Mutating a minibinder against arsenate reductase

Arsenate reductase target sequence: MIKFYFHTNNPAKRRAEKWLTKHGLDFQSRNLNKDPLTRDEVLQLLELSPDGTETLVSERSKATKELYAKHPAPTMNQLIDAIQETPQILKSPLIVSGHKMLTGFNADKMGVLVPHQQRRLELSQLLGKLNGRGSSQAMQLAYN

Starting minibinder sequence: DVADELEAFFRREYRELLLRDPSARPRTPRELFRRVLEAYFGGASDPEVEEVLRAMERYGLDDRFRPILQ

Computed backbone of the complex, before any changes:
């Protein structure tokens, strides 16, 4: 099940929702202003931080700037408490599937959310539509 | 249009391949297409894969991808 966390109805959130719907992917939407994250959920998101050195935190938000003004080097507990209290510290949307997480909308990366078997089916159907001399072989692969 | 849909599919696969291993960059469109076909249809014989690759080339996909792999 894909978890879709947001605190702002920004263009990235709307584009990500549209993308998931277009690809027939079910997701559980959660407005963090109405249904705040539990401590365990915040810990899970922190463990899933994006590739490389990317962080879960929106560096530009007023809430994040206020957190670091109050605590220049916050403890893990201080960070978790702040996130639970003020979800605007997080990037939005946050899209979680299993051990994978995406922040915002990135069309190049959204495909990681599509299950392998569904991608195989999509490829088989597309190859089945090819015309020309290779059509019989494309059809065989589509039926594999 | 099926060519547009196939291009979108293979663009997505190319991006994921590079994220997983940047050093494994395919050098030609045909190399990319072969690797993806083999990943999804690992039981297919070499002649079956070659026939699909030729069909994709006739459909113009190699030409579409040549600039993308630059």
């Amino acid at each position: 099940m894909i978890k879709f966390y947001f605190h702002t109805n920004n263009p990235a959130k709307r584009r990500a929702e549209k993308w998931l719907t277009k690809h027939g992917l079910d997701f559980q939407s959660r407005n963090l202003n109405k249904d705040p994250l539990t401590r365990d959920e915040v810990l899970q998101l922190l463990e899933l931080s994006p590739d490389g050195t990317e962080t879960l935190v929106s560096e530009r938000s007023k809430a994040t700037k206020e957190l670091y003004a109050k605590h220049p080097a916050p403890t893990m507990n201080q960070l978790i408490d702040a996130i639970q209290e003020t979800p605007q510290i997080l990037k939005s949307p946050l899209i979680v599937s299993g051990h994978k997480m995406l922040t915002g909308f990135n069309a190049d990366k959204m495909g990681v959310l599509v299950p392998h078997q569904q991608r195989r089916l999509e490829l088989s159907q597309l190859l089945g539509k090819l015309n020309g001399r290779g059509s019989s072989q494309a059809m065989q692969l589509a039926y594999n | 249009d099926v060519a547009d849909e196939l291009e979108a599919f293979f663009r997505r696969e190319y991006r994921e391949l590079l994220l997983r291993d940047p050093s494994a960059r395919p050098r030609t469109p045909r190399e990319l297409f072969r690797r993806v076909l083999e990943a999804y249809f690992g039981g297919a014989s070499d002649p079956e894969v070659e026939e699909v690759l030729r069909a994709m080339e006739r459909y113009g996909l190699d030409d579409r991808f040549r600039p993308i792999l630059q």

All structures and outcomes here are a model's predictions, not laboratory measurements.

The first variant combined p.Leu6Val and p.Phe10Trp in the binder's first helix, and its predicted affinity was lower than the starting design's. Leu6 had rested against target Leu126 and Leu130, and Phe10 against target Leu123. The variant could not be placed reliably on the target. Shrinking one side chain and enlarging its neighbor may have spoiled the fit to these leucines, though either mutation could have been responsible.

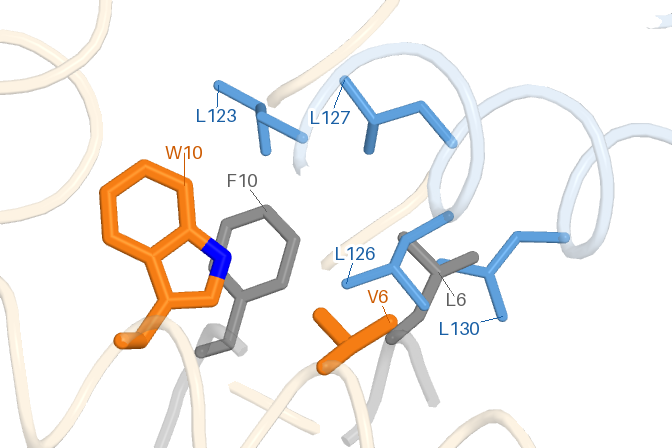
Mutations p.Leu6Val and p.Phe10Trp near target Leu123, Leu126 and Leu130, with old side chains gray, new ones orange and target residues blue. These views use one predicted model apiece and draw its polar contacts as dashes; the text goes by what most predictions agree on, which may be fewer bonds.

Pairing p.Glu13Asp in the first helix with p.Tyr40Trp in the second was expected to hurt. Binder Glu13 had formed a salt bridge with target Arg119, while Tyr40 had packed against target His116, Arg119, Arg120 and Leu123 and made a backbone hydrogen bond to Arg120. The variant's position was uncertain. A shorter acid might not reach its partner, and a larger ring might not fit.

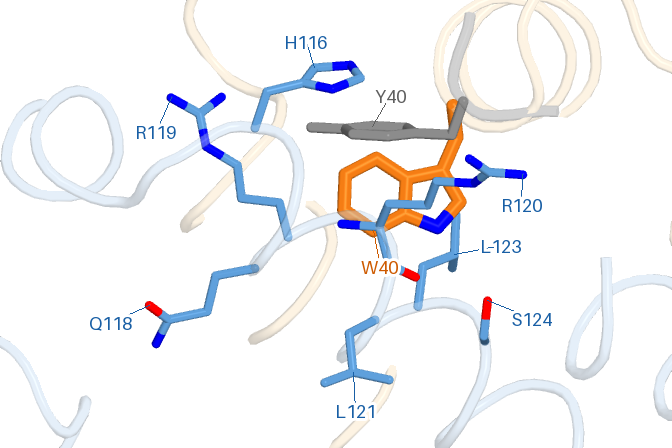
Mutation p.Tyr40Trp, overlaid on the earlier pose, near target His116, Arg119, Arg120 and Leu123.

A variant with p.Tyr40Ser alone was expected to be a weaker binder. It too lacked a dependable pose. Serine keeps a hydroxyl but has no ring, so it probably could not cover the four target residues that tyrosine had touched.

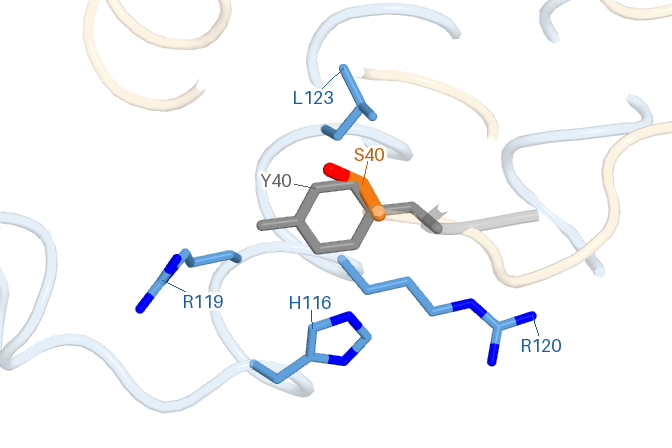
Mutation p.Tyr40Ser, overlaid on the earlier pose, beside target His116, Arg119, Arg120 and Leu123.

In the first helix, p.Leu6Ala was expected to reduce affinity. The model could not settle on a binding arrangement. Alanine's methyl group was probably too short to reach target Leu126 and Leu130, suggesting that this position needed hydrophobic bulk. The starting design remained the current lead.

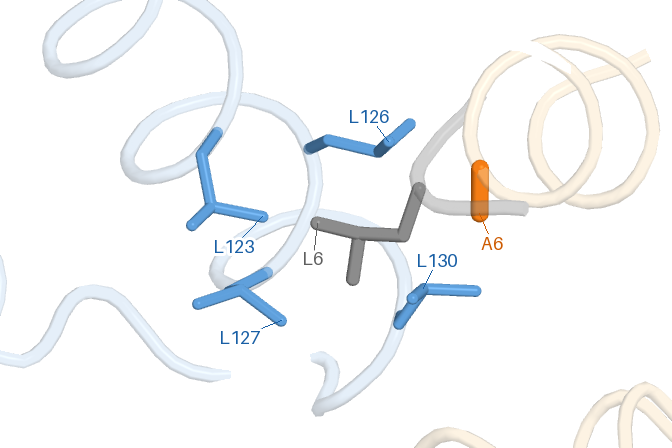
Mutation p.Leu6Ala near target Leu126 and Leu130.

With p.Arg12Ile, also in the first helix, predicted affinity was higher. Arginine had touched target Gly111 and formed a salt bridge with target Glu122. Isoleucine kept the Gly111 contact and packed against target Arg119. Binder Phe9 gained a backbone hydrogen bond to Arg119, while binder Glu16 lost its salt bridge there. Compact nonpolar packing may have outweighed the lost charge pairs, whose value is often reduced by competition from water. This variant became the current lead.

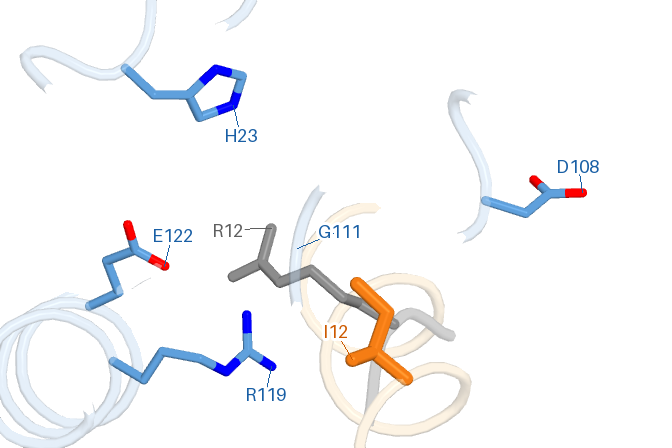
Mutation p.Arg12Ile near target Gly111, Arg119 and Glu122.

Adding p.Leu37Lys in the second helix and p.Glu48Tyr in the third was expected to weaken binding. Leu37 had grazed target Leu123 and Leu127, and Glu48 had rested on target Gln137. Neither replacement held a steady contact. Binder Leu61 gained target Leu130, but binder Val52 lost target Ala138 and Leu141. A charge beside hydrophobic residues may have been costly, although the two mutations were not separated.

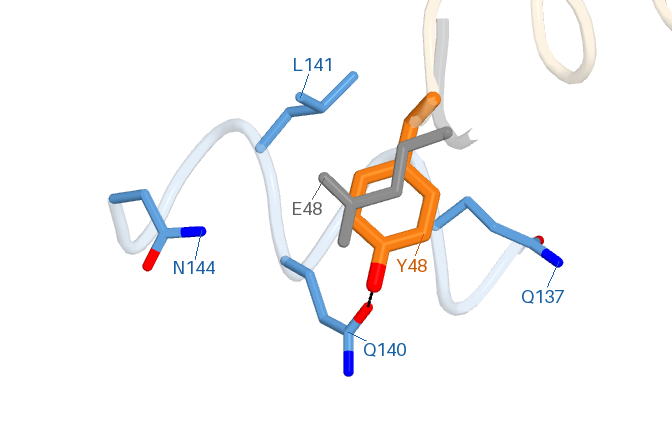
Mutation p.Glu48Tyr near target Gln137, Gln140 and Leu141.

The loop mutation p.Ala44Leu left predicted affinity about the same. Alanine had brushed target Leu141, and leucine only brushed target Ala138. Binder Phe41 traded target Leu141 for Ala142, while binder Glu51 and Val52 lost target Gln137 and Leu141, respectively. The extra bulk seemed to rearrange the edge of the interface without benefit, and it was not kept.

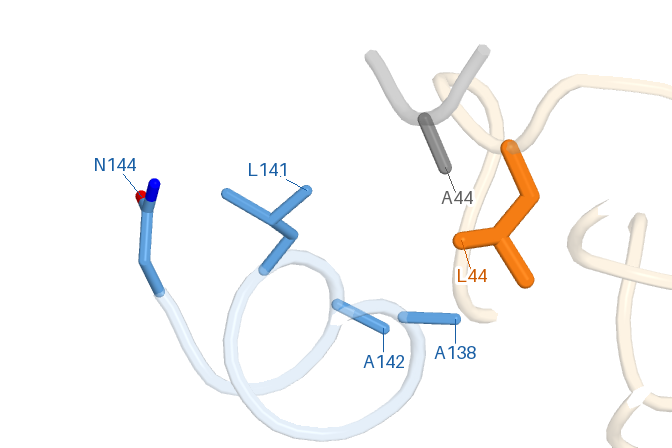
Mutation p.Ala44Leu near target Ala138, Leu141 and Ala142.

In the first helix, p.Arg15Ile was expected to enhance affinity. Arginine had lain against target Lys109, bringing two positive charges together. Isoleucine packed on both Lys109 and target Val112, plausibly replacing repulsion with hydrophobic contact. Binder Glu16 regained its salt bridge with target Arg119, hydrogen-bonded to target His116 and touched target Lys100. Some contacts disappeared elsewhere, including binder Phe9's hydrogen bond. The current lead now carried both isoleucines.

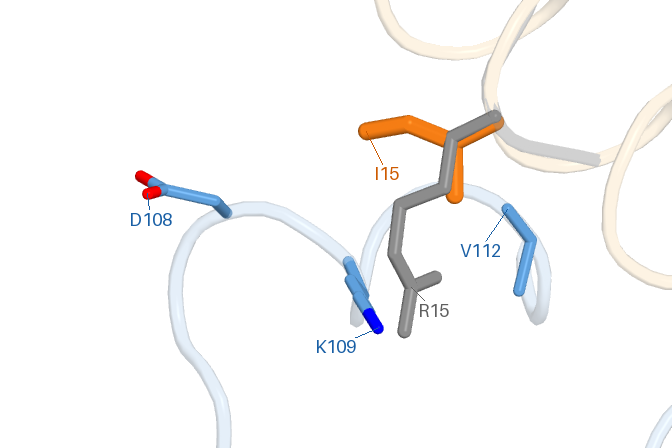
Mutation p.Arg15Ile near target Asp108, Lys109 and Val112, with the old binder overlaid on the new pose.

One helical turn further along, p.Leu19Trp was expected to make little difference. Leucine had touched target Val112, whereas tryptophan reached Lys100, Met101 and Leu102 on a target strand. Meanwhile, binder Phe9, Ile15 and Glu16 lost packing against target Leu126, Val112 and Lys100, respectively. The gains and losses may have canceled, and the current lead stayed as it was.

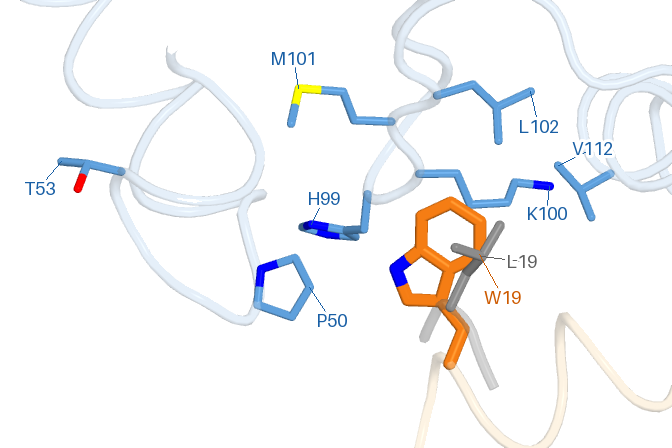
Mutation p.Leu19Trp near target Lys100, Met101, Leu102 and Val112.

With p.Glu13Lys and p.Glu16Leu together in the first helix, predicted affinity was far lower. Both glutamates had formed salt bridges with target Arg119, and Glu16 had also paired with target Lys100 and hydrogen-bonded to target His116. No trustworthy pose emerged. Removing two negative charges and adding a positive one probably suited this basic patch poorly, though each mutation's share was unknown.

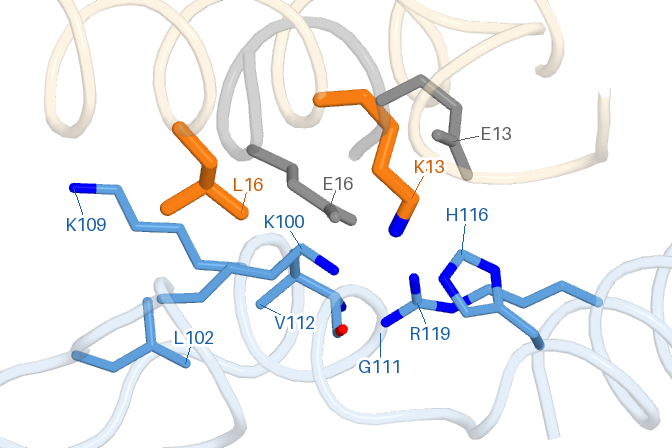
Mutations p.Glu13Lys and p.Glu16Leu near target Lys100, His116 and Arg119.

The second-helix mutation p.Tyr40Ser, now made in the current lead, was expected to hurt. Serine touched only target Arg120, giving up the backbone hydrogen bond and the packing against target His116, Arg119 and Leu123. Binder Phe41 and Ala55 also lost target Arg120 and Leu130, respectively, although binder Val52 regained target Ala138. The tyrosine ring appeared to matter in both backgrounds.

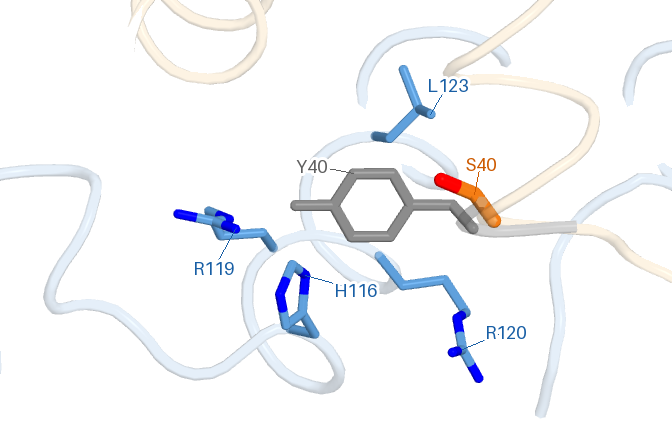
Mutation p.Tyr40Ser beside target His116, Arg119, Arg120 and Leu123.

A variant combining p.Leu19Met in the first helix with p.Tyr59His in the third was expected to be a stronger binder. Methionine kept leucine's contact with target Val112 and added target Lys100, while histidine lay against target Leu130 as tyrosine had. A flexible chain may have spanned the two target residues well, but neither mutation was tested alone, so the credit belonged to the pair. Both entered the current lead.

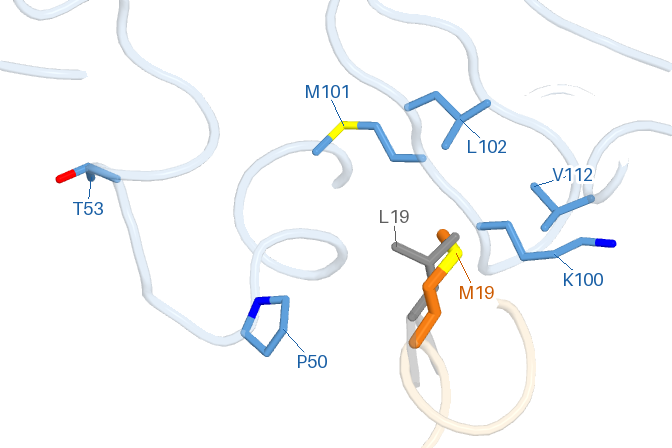
Mutation p.Leu19Met near target Lys100, Leu102 and Val112.

Introducing p.Glu16Asp in the first helix with p.Gly42Pro in a loop left predicted affinity essentially unchanged. Aspartate preserved the salt bridges to target Lys100 and Arg119 and touched target Val112, but lost the His116 contacts and the packing on Lys100. Binder Met19 gained target Leu102. Neither glycine nor proline engaged the target steadily, and the pair was not adopted.

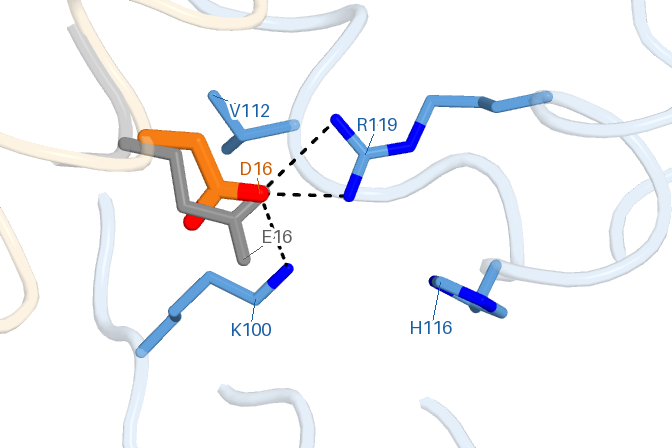
Mutation p.Glu16Asp near target Lys100, Val112, His116 and Arg119.

In the third helix, p.Val52Ile was expected neither to help nor to hurt. Both side chains packed against target Leu127, so the added carbon apparently found nothing new to cover. Valine stayed.

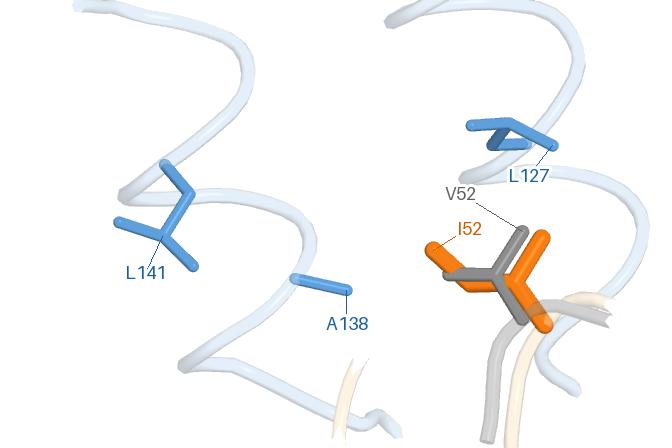
Mutation p.Val52Ile near target Leu127, Ala138 and Leu141.

Predicted affinity was similar after p.Leu18Val in the first helix. Neither residue made lasting contact with the target, which probably explained the indifference. The current lead kept leucine.

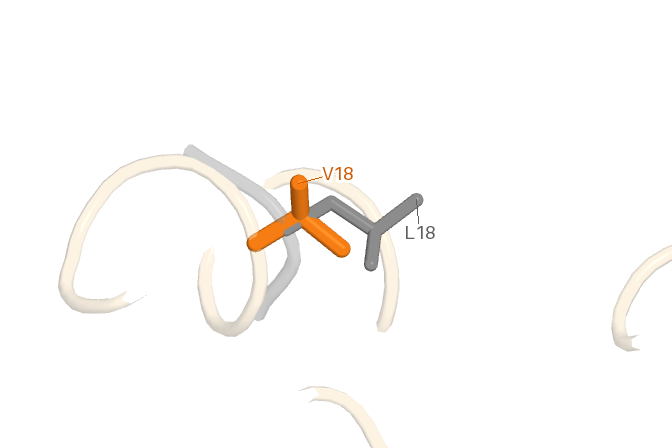
Mutation p.Leu18Val, with no target residue close enough to be drawn.

On its own, p.Glu16Asp was expected to bind about as well as the current lead. Aspartate again kept both salt bridges and exchanged target His116 for Val112, while binder Met19 reached target Leu102. Negative charge seemed to matter more here than side-chain length. Glutamate was retained.

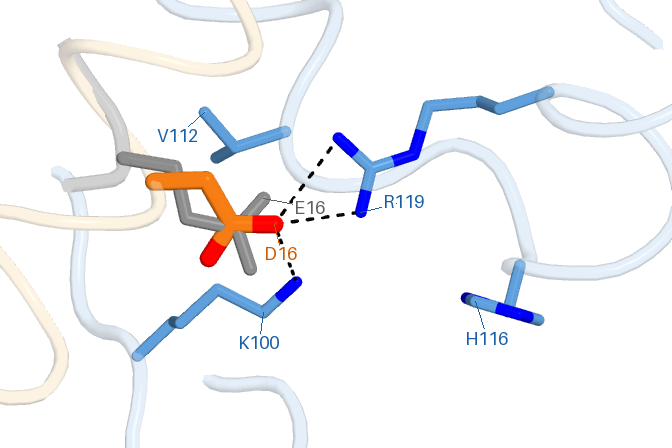
Mutation p.Glu16Asp alone, beside target Lys100, Val112, His116 and Arg119.

The best design overall carried p.Arg12Ile, p.Arg15Ile, p.Leu19Met and p.Tyr59His. Its predicted affinity was far higher than the starting design's, and its interface was modelled with confidence.

Final minibinder sequence: DVADELEAFFRIEYIELLMRDPSARPRTPRELFRRVLEAYFGGASDPEVEEVLRAMERHGLDDRFRPILQ

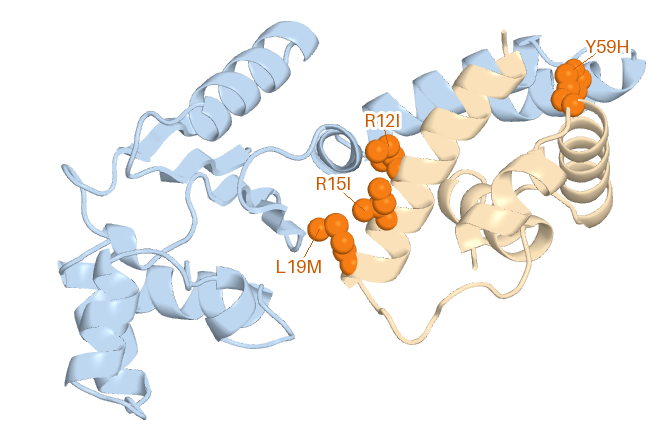
The whole final complex, with the target pale blue, the binder pale orange and side chains that differ from the start as orange spheres.

The predictions favored a binder that covered the target's helical leucines, Leu123, Leu126, Leu127 and Leu130, with mostly hydrophobic side chains. Binder Leu6, Phe9, Phe10, Phe41 and Val52 did this, joined by Ala55 and His59, while Tyr40 laid its ring across target His116, Arg119, Arg120 and Leu123. Around target Lys109, Gly111 and Val112, the predictions preferred isoleucine to arginine at binder positions 12 and 15, with Met19 nearby as part of a favorable pair. They also favored keeping binder Glu13 and either acid at position 16 opposite target Arg119 and Lys100. Extra bulk at binder positions 44 and 52, or tryptophan at 19, brought no expected gain. The changes to avoid, by these predictions, were shrinking binder Leu6 or Tyr40, placing positive charge beside target Lys109, and stripping away the pair of acids facing target Arg119.